An arginine on one of the target's helices stood out at this site, a long, positively charged side chain beside a stretch of hydrophobic strand residues. The target was subunit F of the V-type ATP synthase from Haploplasma modicum, and the binder was a nanobody. All structures and effects below came from computational prediction, and none was confirmed by experiment.

Target sequence: MKNNESIVCLGHDENALLFNSSGIRGIVVKDRSKLLDEINLLIKNDIKIILISDNFKKEVEEVRNELNGVYPIFLLLPLDGISKDGVEQIRKDVERATGINLF

Starting nanobody: QVQLQESGGGLVQPGGSLRLSCAASGRTFNAVFSSWFRQAPGKEREFVAVAIDGGAQTFYADSVQGRFTVSRDDAKNTVYLQMNSLKPEDTAVYYCAIVNFVSSSGLKTYWGQGTQVTVSA

Structure prediction before any mutation:
Amino acid sequence: MKNNESIVCLGHDENALLFNSSGIRGIVVKDRSKLLDEINLLIKNDIKIILISDNFKKEVEEVRNELNGVYPIFLLLPLDGISKDGVEQIRKDVERATGINLF
Amino acid sequence: QVQLQESGGGLVQPGGSLRLSCAASGRTFNAVFSSWFRQAPGKEREFVAVAIDGGAQTFYADSVQGRFTVSRDDAKNTVYLQMNSLKPEDTAVYYCAIVNFVSSSGLKTYWGQGTQVTVSA
């Protein structure tokens, strides 16, 4: 199976890397001042869904206000305390809930 | 646990409108997804619309784009589906689905029991 490049997780710490075990690229953004650059890169690469730490809520709201289209869809998640069990089925659950094919 | 109660279905003429409601009860409403699905006789259940977070973003199936609007009223803990320009092919049982995220167990989906919508002359 090809890697799915349509869904990425942006986290504020290494908990984002747990998503790699579910086939979702995890990116850690420790320097908040670089968050918008990371988001813009993902938009340029046609990422459809960005799972993102709810610590970044203000930045997400600003980006949402400037979006010209449907994508990317931002999902603000409380990543503190997340576990492997918490991420195991997340791709399938997101596809079901949104009707978006992420393959 | 979240419990869902749907309402607002009924019989409507082609071109008409209906507004479906899905009242959530139980724990504080903090759904990541608030979705509508439908199932016509003899067909599989299909996605209709989703409101993400508090409705900050929405997404629709192609068959309803421009005619249906999903929204949330956080004060009433209720999800709505406004259906305009209804067609006979919109006839189905409509289901509400609420998805919460639990850090230890992932996404948890709660389903309503459905409300019938019939579009007929």

Residues were numbered sequentially along each chain, without an antibody numbering scheme. The arginine was the target's R64, and in the starting model it met D53, A56 and Q57 of the binder's CDR2 loop. In CDR1, the binder's F33 lay against target L75, V94, A97 and T98. CDR3 ran along the target loop from P78 to S83 and reached the helix carrying I90 and D93. Each step was made on the current lead, the best design up to that point, and compared with it.

Step 1 swapped V to T at position 99, in CDR3. The predicted verdict was an improved binder. The valine had only grazed target A97, and the threonine did the same. The two are similar in shape, with a hydroxyl in place of a methyl group. Farther away, the binder's D53 settled against target R64, but the contacts at position 99 did not explain the gain. This variant became the current lead.

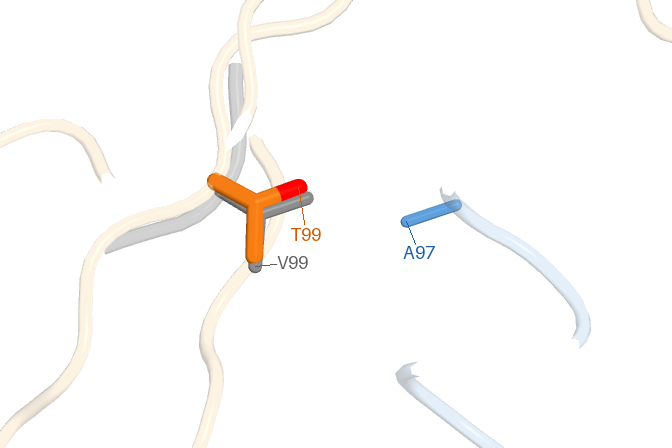
The V to T swap at position 99 beside target A97, with the old side chain in gray, the new one in orange and target residues in blue. In every panel, a dashed line is a polar contact in that particular model; some don't hold up in repeat predictions, and the text doesn't count them.

Step 2 introduced A to W at position 56, in CDR2, a large setback for predicted binding. The alanine had rested against target R64, and with tryptophan there the model found no reliable placement for the binder. Tryptophan can stack on arginine, but here its bulk probably crowded a residue already engaged by the binder's D53 and Q57. The alanine stayed.

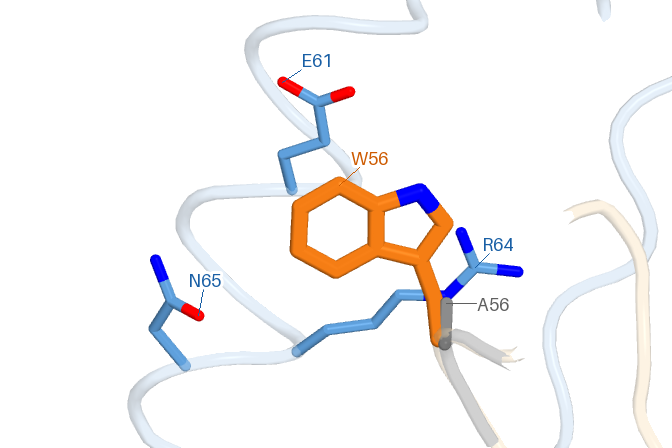
The A to W swap at position 56, with target E61, R64 and N65.

Step 3, T to Y at position 109 in CDR3, was expected to leave the binder about as able to bind the target. The threonine's starting hydrogen bond to target R96 was not a steady feature of the current lead. The tyrosine lay against target D93, R96 and A97 and hydrogen bonded to the backbone of D93 and A97. These added contacts brought no clear advantage, so the swap was not kept.

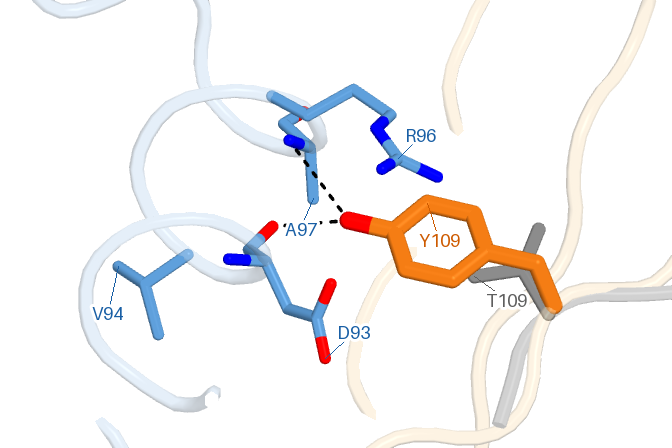
The T to Y swap at position 109, with target D93, V94, R96 and A97.

In step 4, with S to N at position 103 in CDR3, the computed affinity fell. The serine had hydrogen bonded to the backbone of target P78, while its own backbone paired with that of target S83. The asparagine held no lasting contact. Its amide apparently could not reproduce the short hydroxyl's geometry and found no other partner. The current lead was unchanged.

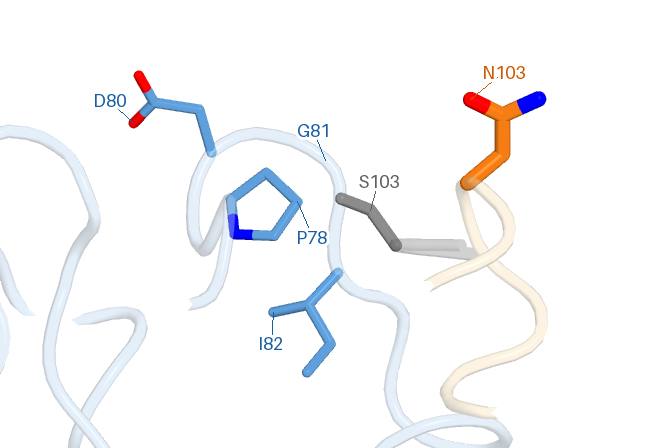
The S to N swap at position 103, with target P78, D80, G81 and I82.

Step 5 tried S to G at neighbouring position 104, and predicted binding improved. The serine's backbone had hydrogen bonded to target S83, whereas the glycine paired backbone to backbone with target G81. The binder's S105 now paired with the backbone of S83, its F101 reached G81, and its framework F37 met target R96, although D53 lost its close packing on R64. Glycine allows backbone angles that other residues disfavor, which may have let CDR3 fit the target loop better. The swap joined T99 in the current lead.

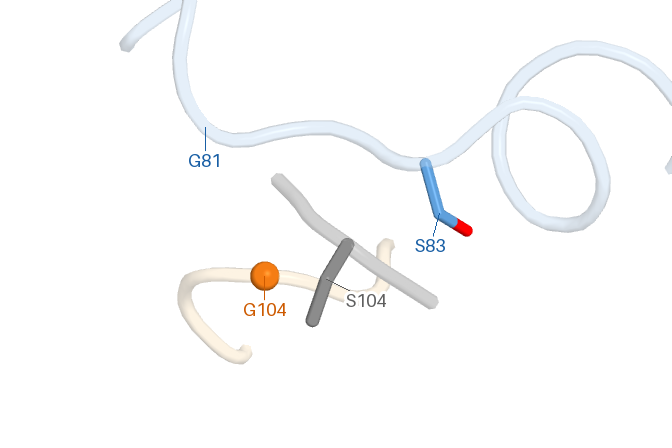
The S to G swap at position 104, with target G81 and S83.

Step 6 combined Q to W at position 57, F to Y at position 59 and G to Y at position 104. The computed verdict was a badly impaired binder, with no dependable model of the complex. The binder's Q57 had hydrogen bonded to target R64 and to the backbone of P72 and F74. Its F59, also in CDR2, had covered target V70, Y71, I73 and I100, and its G104 had paired with target G81. The swaps removed an amide, put a hydroxyl by a hydrophobic patch and added bulk to the CDR3 loop. Any of these could have contributed, and all were dropped.

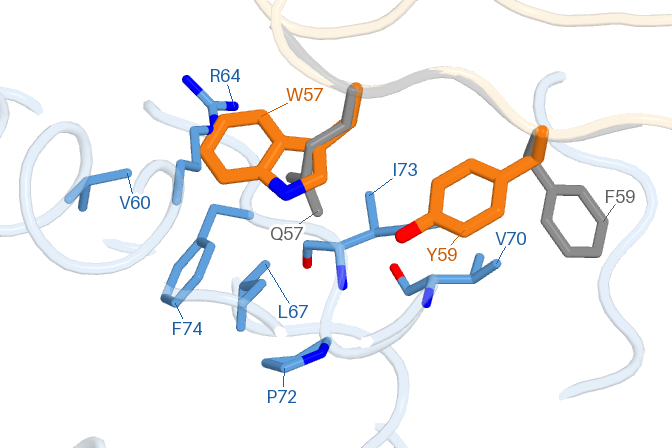
The Q to W swap at position 57 and F to Y at position 59, laid onto the earlier design's pose, with target V60, R64, L67, V70, P72, I73 and F74.

Step 7 brought together I to M at position 52, G to N at position 104 and L to I at position 107, a severe setback for modelled binding. In CDR2, I52 had leaned on target I73. In CDR3, L107 had sat against target I90 and D93, and G104 had bonded to target G81. The variant could not be placed with confidence. Methionine and isoleucine preserve hydrophobic character but change shape, while asparagine adds a side chain where there was none. The damage could not be assigned to one swap, and none was kept.

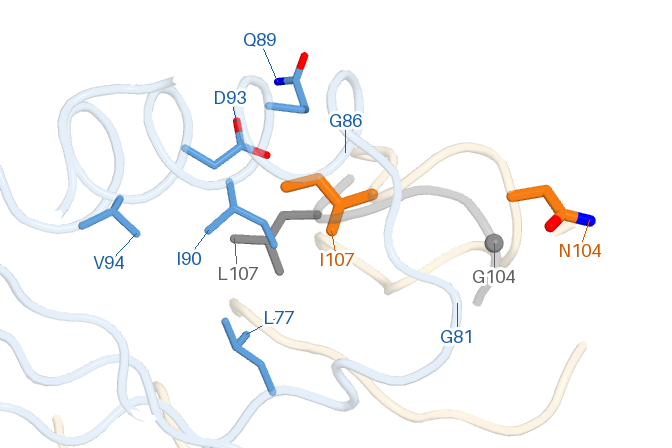
The L to I swap at position 107 and G to N at position 104, with target L77, G81, G86, Q89, I90, D93 and V94.

Step 8, Q to L at position 57 alone, was predicted to leave the binder far less able to bind. The glutamine had lain against target R64 and I73 while hydrogen bonding to R64 and the backbone of P72 and F74. With leucine, no trustworthy arrangement emerged. Leucine can offer hydrophobic packing but no side-chain hydrogen bonds, so the amide was probably what this spot needed. Q57 was retained.

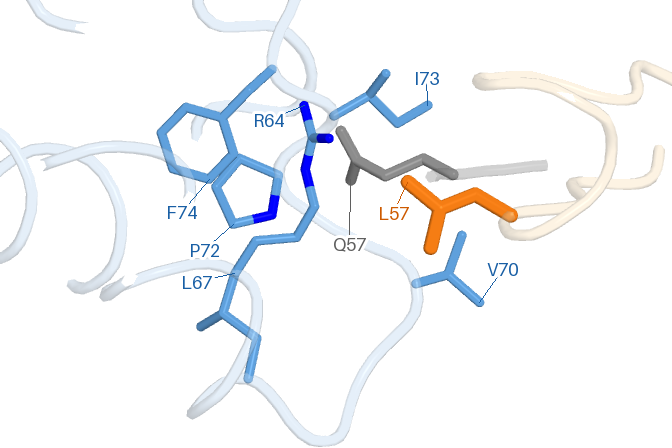
The Q to L swap at position 57, with target R64, L67, V70, P72, I73 and F74.

With G to D at position 106 in step 9, the modelled affinity fell sharply. This CDR3 glycine had brushed target I82 and G86, and the aspartate brushed only G86. The binder's F101 lost target G81 and I82, and its G104 lost the backbone bond to G81. New packing of binder D53 on target R64 and of binder S105 on target I82 did not compensate. A charged side chain so close to the target seemed to displace the neighbouring loop residues, and the glycine stayed.

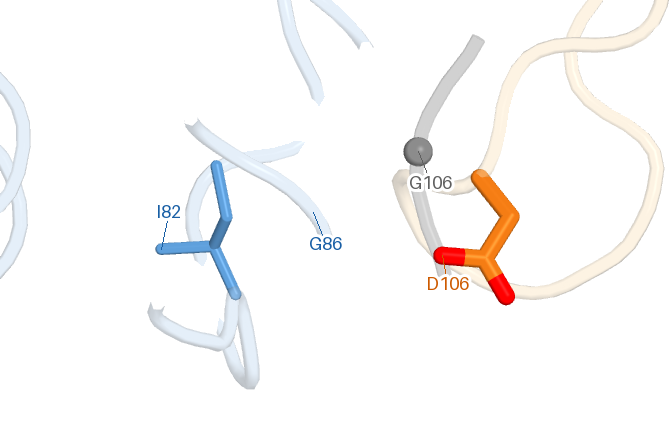
The G to D swap at position 106, with target I82 and G86.

Step 10 made the swap F to Q at position 101, in CDR3, and predicted binding suffered heavily. The phenyl ring had spread over target L77, P78, G81 and I82, a largely nonpolar surface. The glutamine variant had no well-defined bound position, probably because a flexible polar side chain could not cover that surface as the ring had. The current lead kept F101.

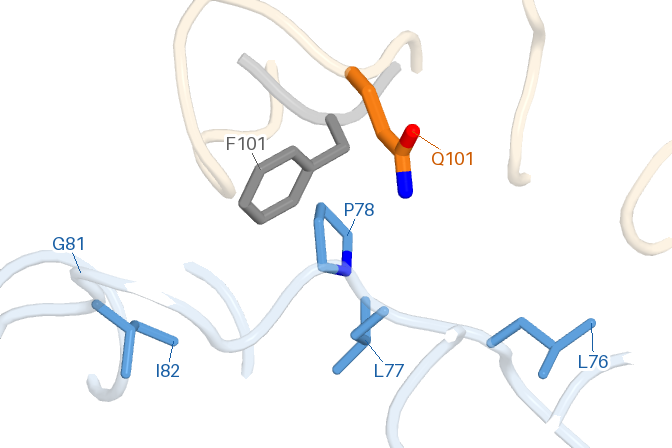
The F to Q swap at position 101, with target L76, L77, P78, G81 and I82.

Step 11 was L to Y at position 107, and the prediction was a much weaker binder. The leucine had fitted against I90 and D93 on the target helix. With tyrosine, the model could not settle on a complex. The longer, rigid ring and its hydroxyl may have been a poor match for the space leucine filled, and the swap was discarded.

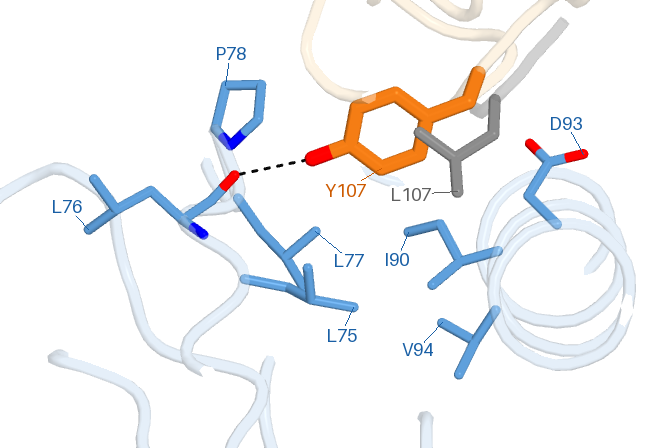
The L to Y swap at position 107, with target L75, L76, L77, P78, I90, D93 and V94.

Step 12 introduced V to K at position 50, in CDR2, a major loss for computed binding. The valine had pressed against target T98, which also met the binder's F33 and F47. The lysine variant gave no credible bound model. A long, charged side chain was likely hard to accommodate among these uncharged neighbours, so V50 remained.

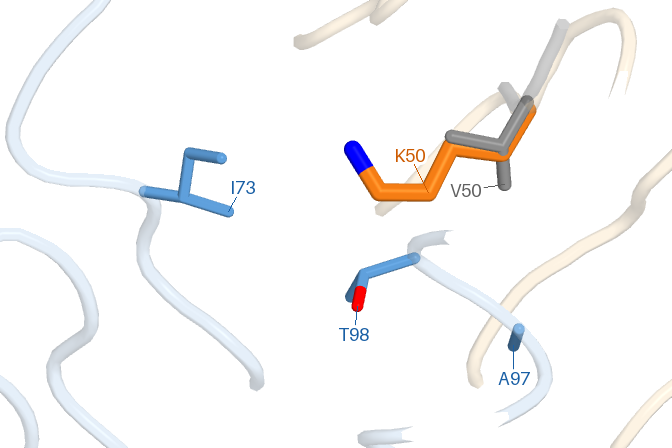
The V to K swap at position 50, with target I73, A97 and T98.

Step 13 joined F to L at position 33, S to D at position 105 and G to I at position 106, and was expected to leave the binder far less able to hold the target. The binder's F33 had spanned target L75, V94, A97 and T98. Its S105 had made backbone hydrogen bonds with target G81 and S83, and its G106 had skimmed target I82 and G86. The variant's placement was too uncertain to read contacts from. A smaller hydrophobe, a new charge and added bulk were all plausible causes, and all were left behind.

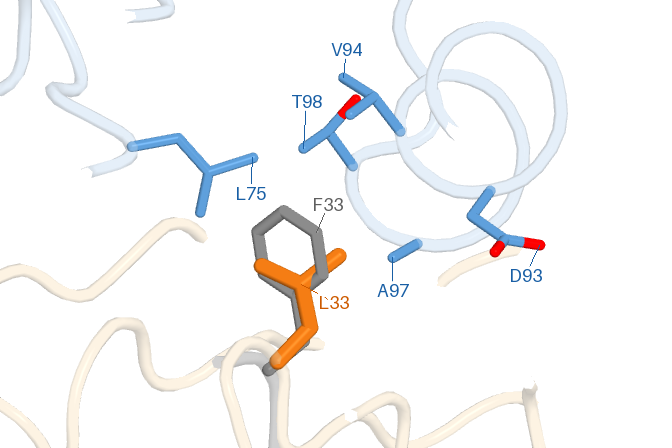
The F to L swap at position 33, with target L75, D93, V94, A97 and T98.

In step 14, with S to F at position 35, G to Q at position 104 and L to W at position 107, the predicted affinity dropped steeply. The binder's S35, in CDR1, had hydrogen bonded to the backbone of target A97. Its G104 had paired with target G81, and its L107 had met target I90 and D93. No convincing complex formed in the model. Every swap enlarged a residue at the interface, which suggested crowding without showing where. The current lead stood.

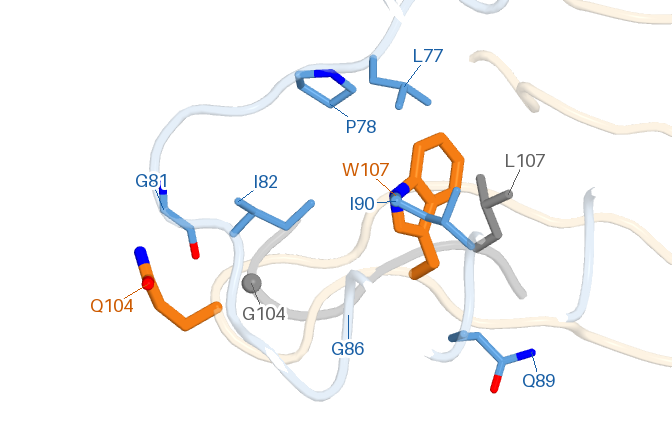
The L to W swap at position 107 and G to Q at position 104, with target L77, P78, G81, I82, G86, Q89 and I90.

Step 15 tested G to W at position 104 by itself, and modelled binding suffered greatly. The glycine's backbone bond to target G81 gave way to a glancing contact with S83. The binder's S105 also lost its hydrogen bonds to S83, and its F59 lost target Y71. The large ring appeared to pull CDR3 out of alignment with the target loop while adding little of its own. It was not carried forward.

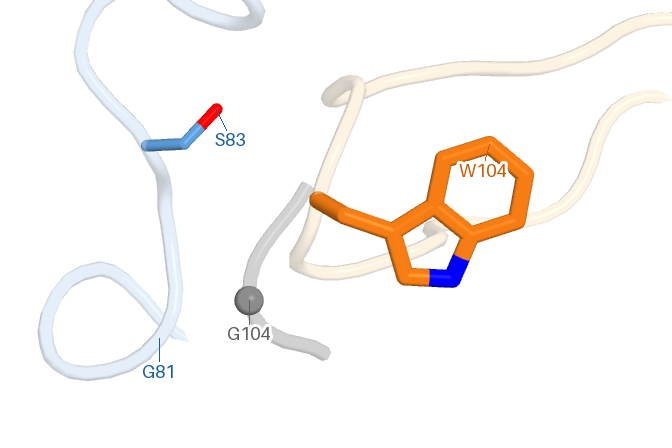
The G to W swap at position 104, with target G81 and S83.

Step 16 was G to P at the same position, and the computed verdict was a greatly impaired binder. The proline's backbone bonded to target S83 in place of G81. The binder's S105 lost its own bonds to S83, and V32 in CDR1 came away from target L75. Proline restricts the backbone and has no amide hydrogen to donate, which probably forced a less favorable pairing of the two loops. G104 stayed.

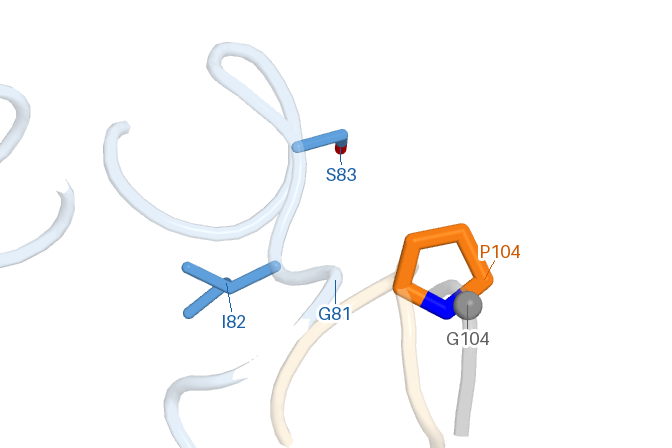
The G to P swap at position 104, with target G81, I82 and S83.

Step 17 introduced S to R at position 103, S to T at position 105 and K to Y at position 108, together an improvement for predicted binding. In the current lead, S103 had only grazed target G81, whereas the arginine lay against G81 and formed a salt bridge with target D80. The threonine kept the backbone bonds to target S83 that S105 had made, but not the one to G81. Neither lysine nor tyrosine at 108 held a steady contact, and the binder's D53 regained its packing on target R64. The salt bridge was an attractive explanation, since arginine has a reach and charge that serine and asparagine lack, but no variant isolated it. All three swaps entered the current lead.

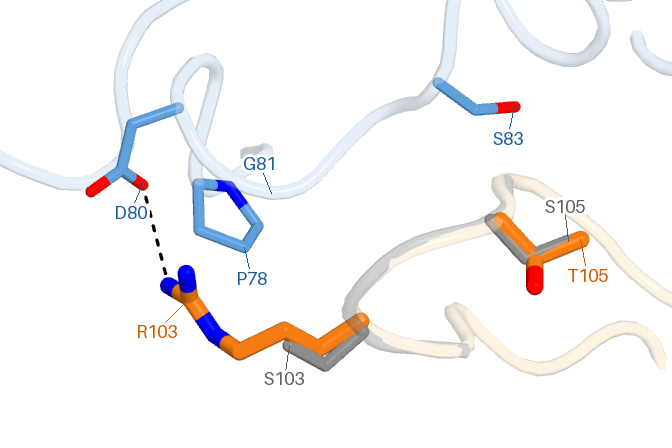
The S to T swap at position 105 and S to R at position 103, with target P78, D80, G81 and S83.

Step 18, F to L at position 29 in CDR1, was predicted to leave the binder roughly as able to bind. Neither side chain made a consistent contact with the target, which fitted the lack of effect. The current lead kept its phenylalanine.

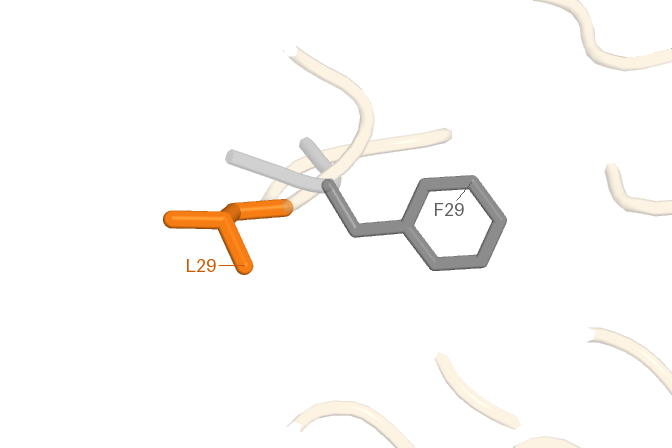
The F to L swap at position 29, with no target residue close enough to be drawn.

In step 19, with G to Y at position 104, the computed affinity fell. The tyrosine preserved the glycine's backbone pairing with target G81, so the contacts did not explain the loss. It did fit the pattern of serine, tryptophan and proline all faring worse than glycine, perhaps because this part of the loop preferred having no side chain. The swap was set aside.

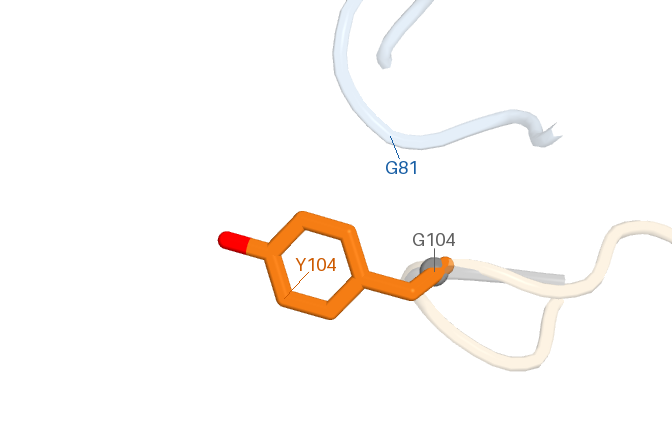
The G to Y swap at position 104, with target G81.

The best design overall was the lead from step 17, carrying T99, R103, G104, T105 and Y108. Its interface was modelled with confidence, and it was predicted to bind far better than the starting nanobody.

Final nanobody: QVQLQESGGGLVQPGGSLRLSCAASGRTFNAVFSSWFRQAPGKEREFVAVAIDGGAQTFYADSVQGRFTVSRDDAKNTVYLQMNSLKPEDTAVYYCAITNFVRGTGLYTYWGQGTQVTVSA

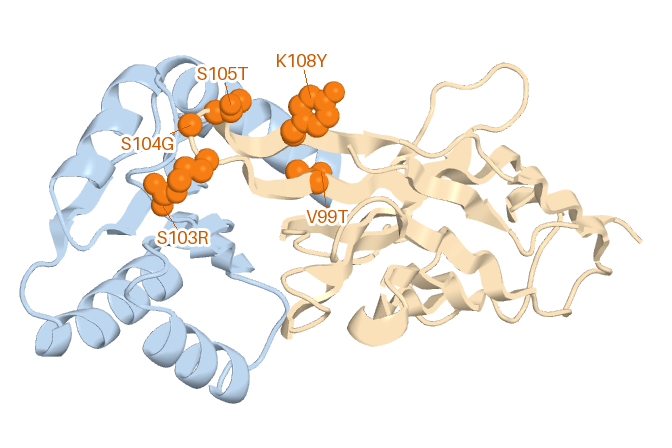
The whole final complex, with the target in pale blue, the binder in pale orange and the side chains that differ from the start as orange spheres.

Around target R64, the predictions favored a small residue at binder position 56 and a glutamine at 57 able to hydrogen bond with both the arginine and the nearby backbone, alongside the salt bridge from binder D53. On the nonpolar surfaces, they favored the binder's existing hydrophobes: V50 on target T98, F101 on target L77, P78 and I82, and L107 on target I90. The binder's F33, S35, I52 and F59 also held their contacts into the final model, though none was tested alone.

Along the target loop from D80 to S83, the predictions favored backbone pairing, with glycine at binder positions 104 and 106 and serine or threonine at 105. An arginine at 103 facing target D80 was part of a favored combination, and threonine at 99 was preferred to valine for no visible reason. The changes to avoid, on these predictions, were large rings at binder positions 56, 104 and 107, proline at 104, asparagine at 103, lysine at 50, aspartate at 106, and the loss of either the amide at 57 or the ring at 101.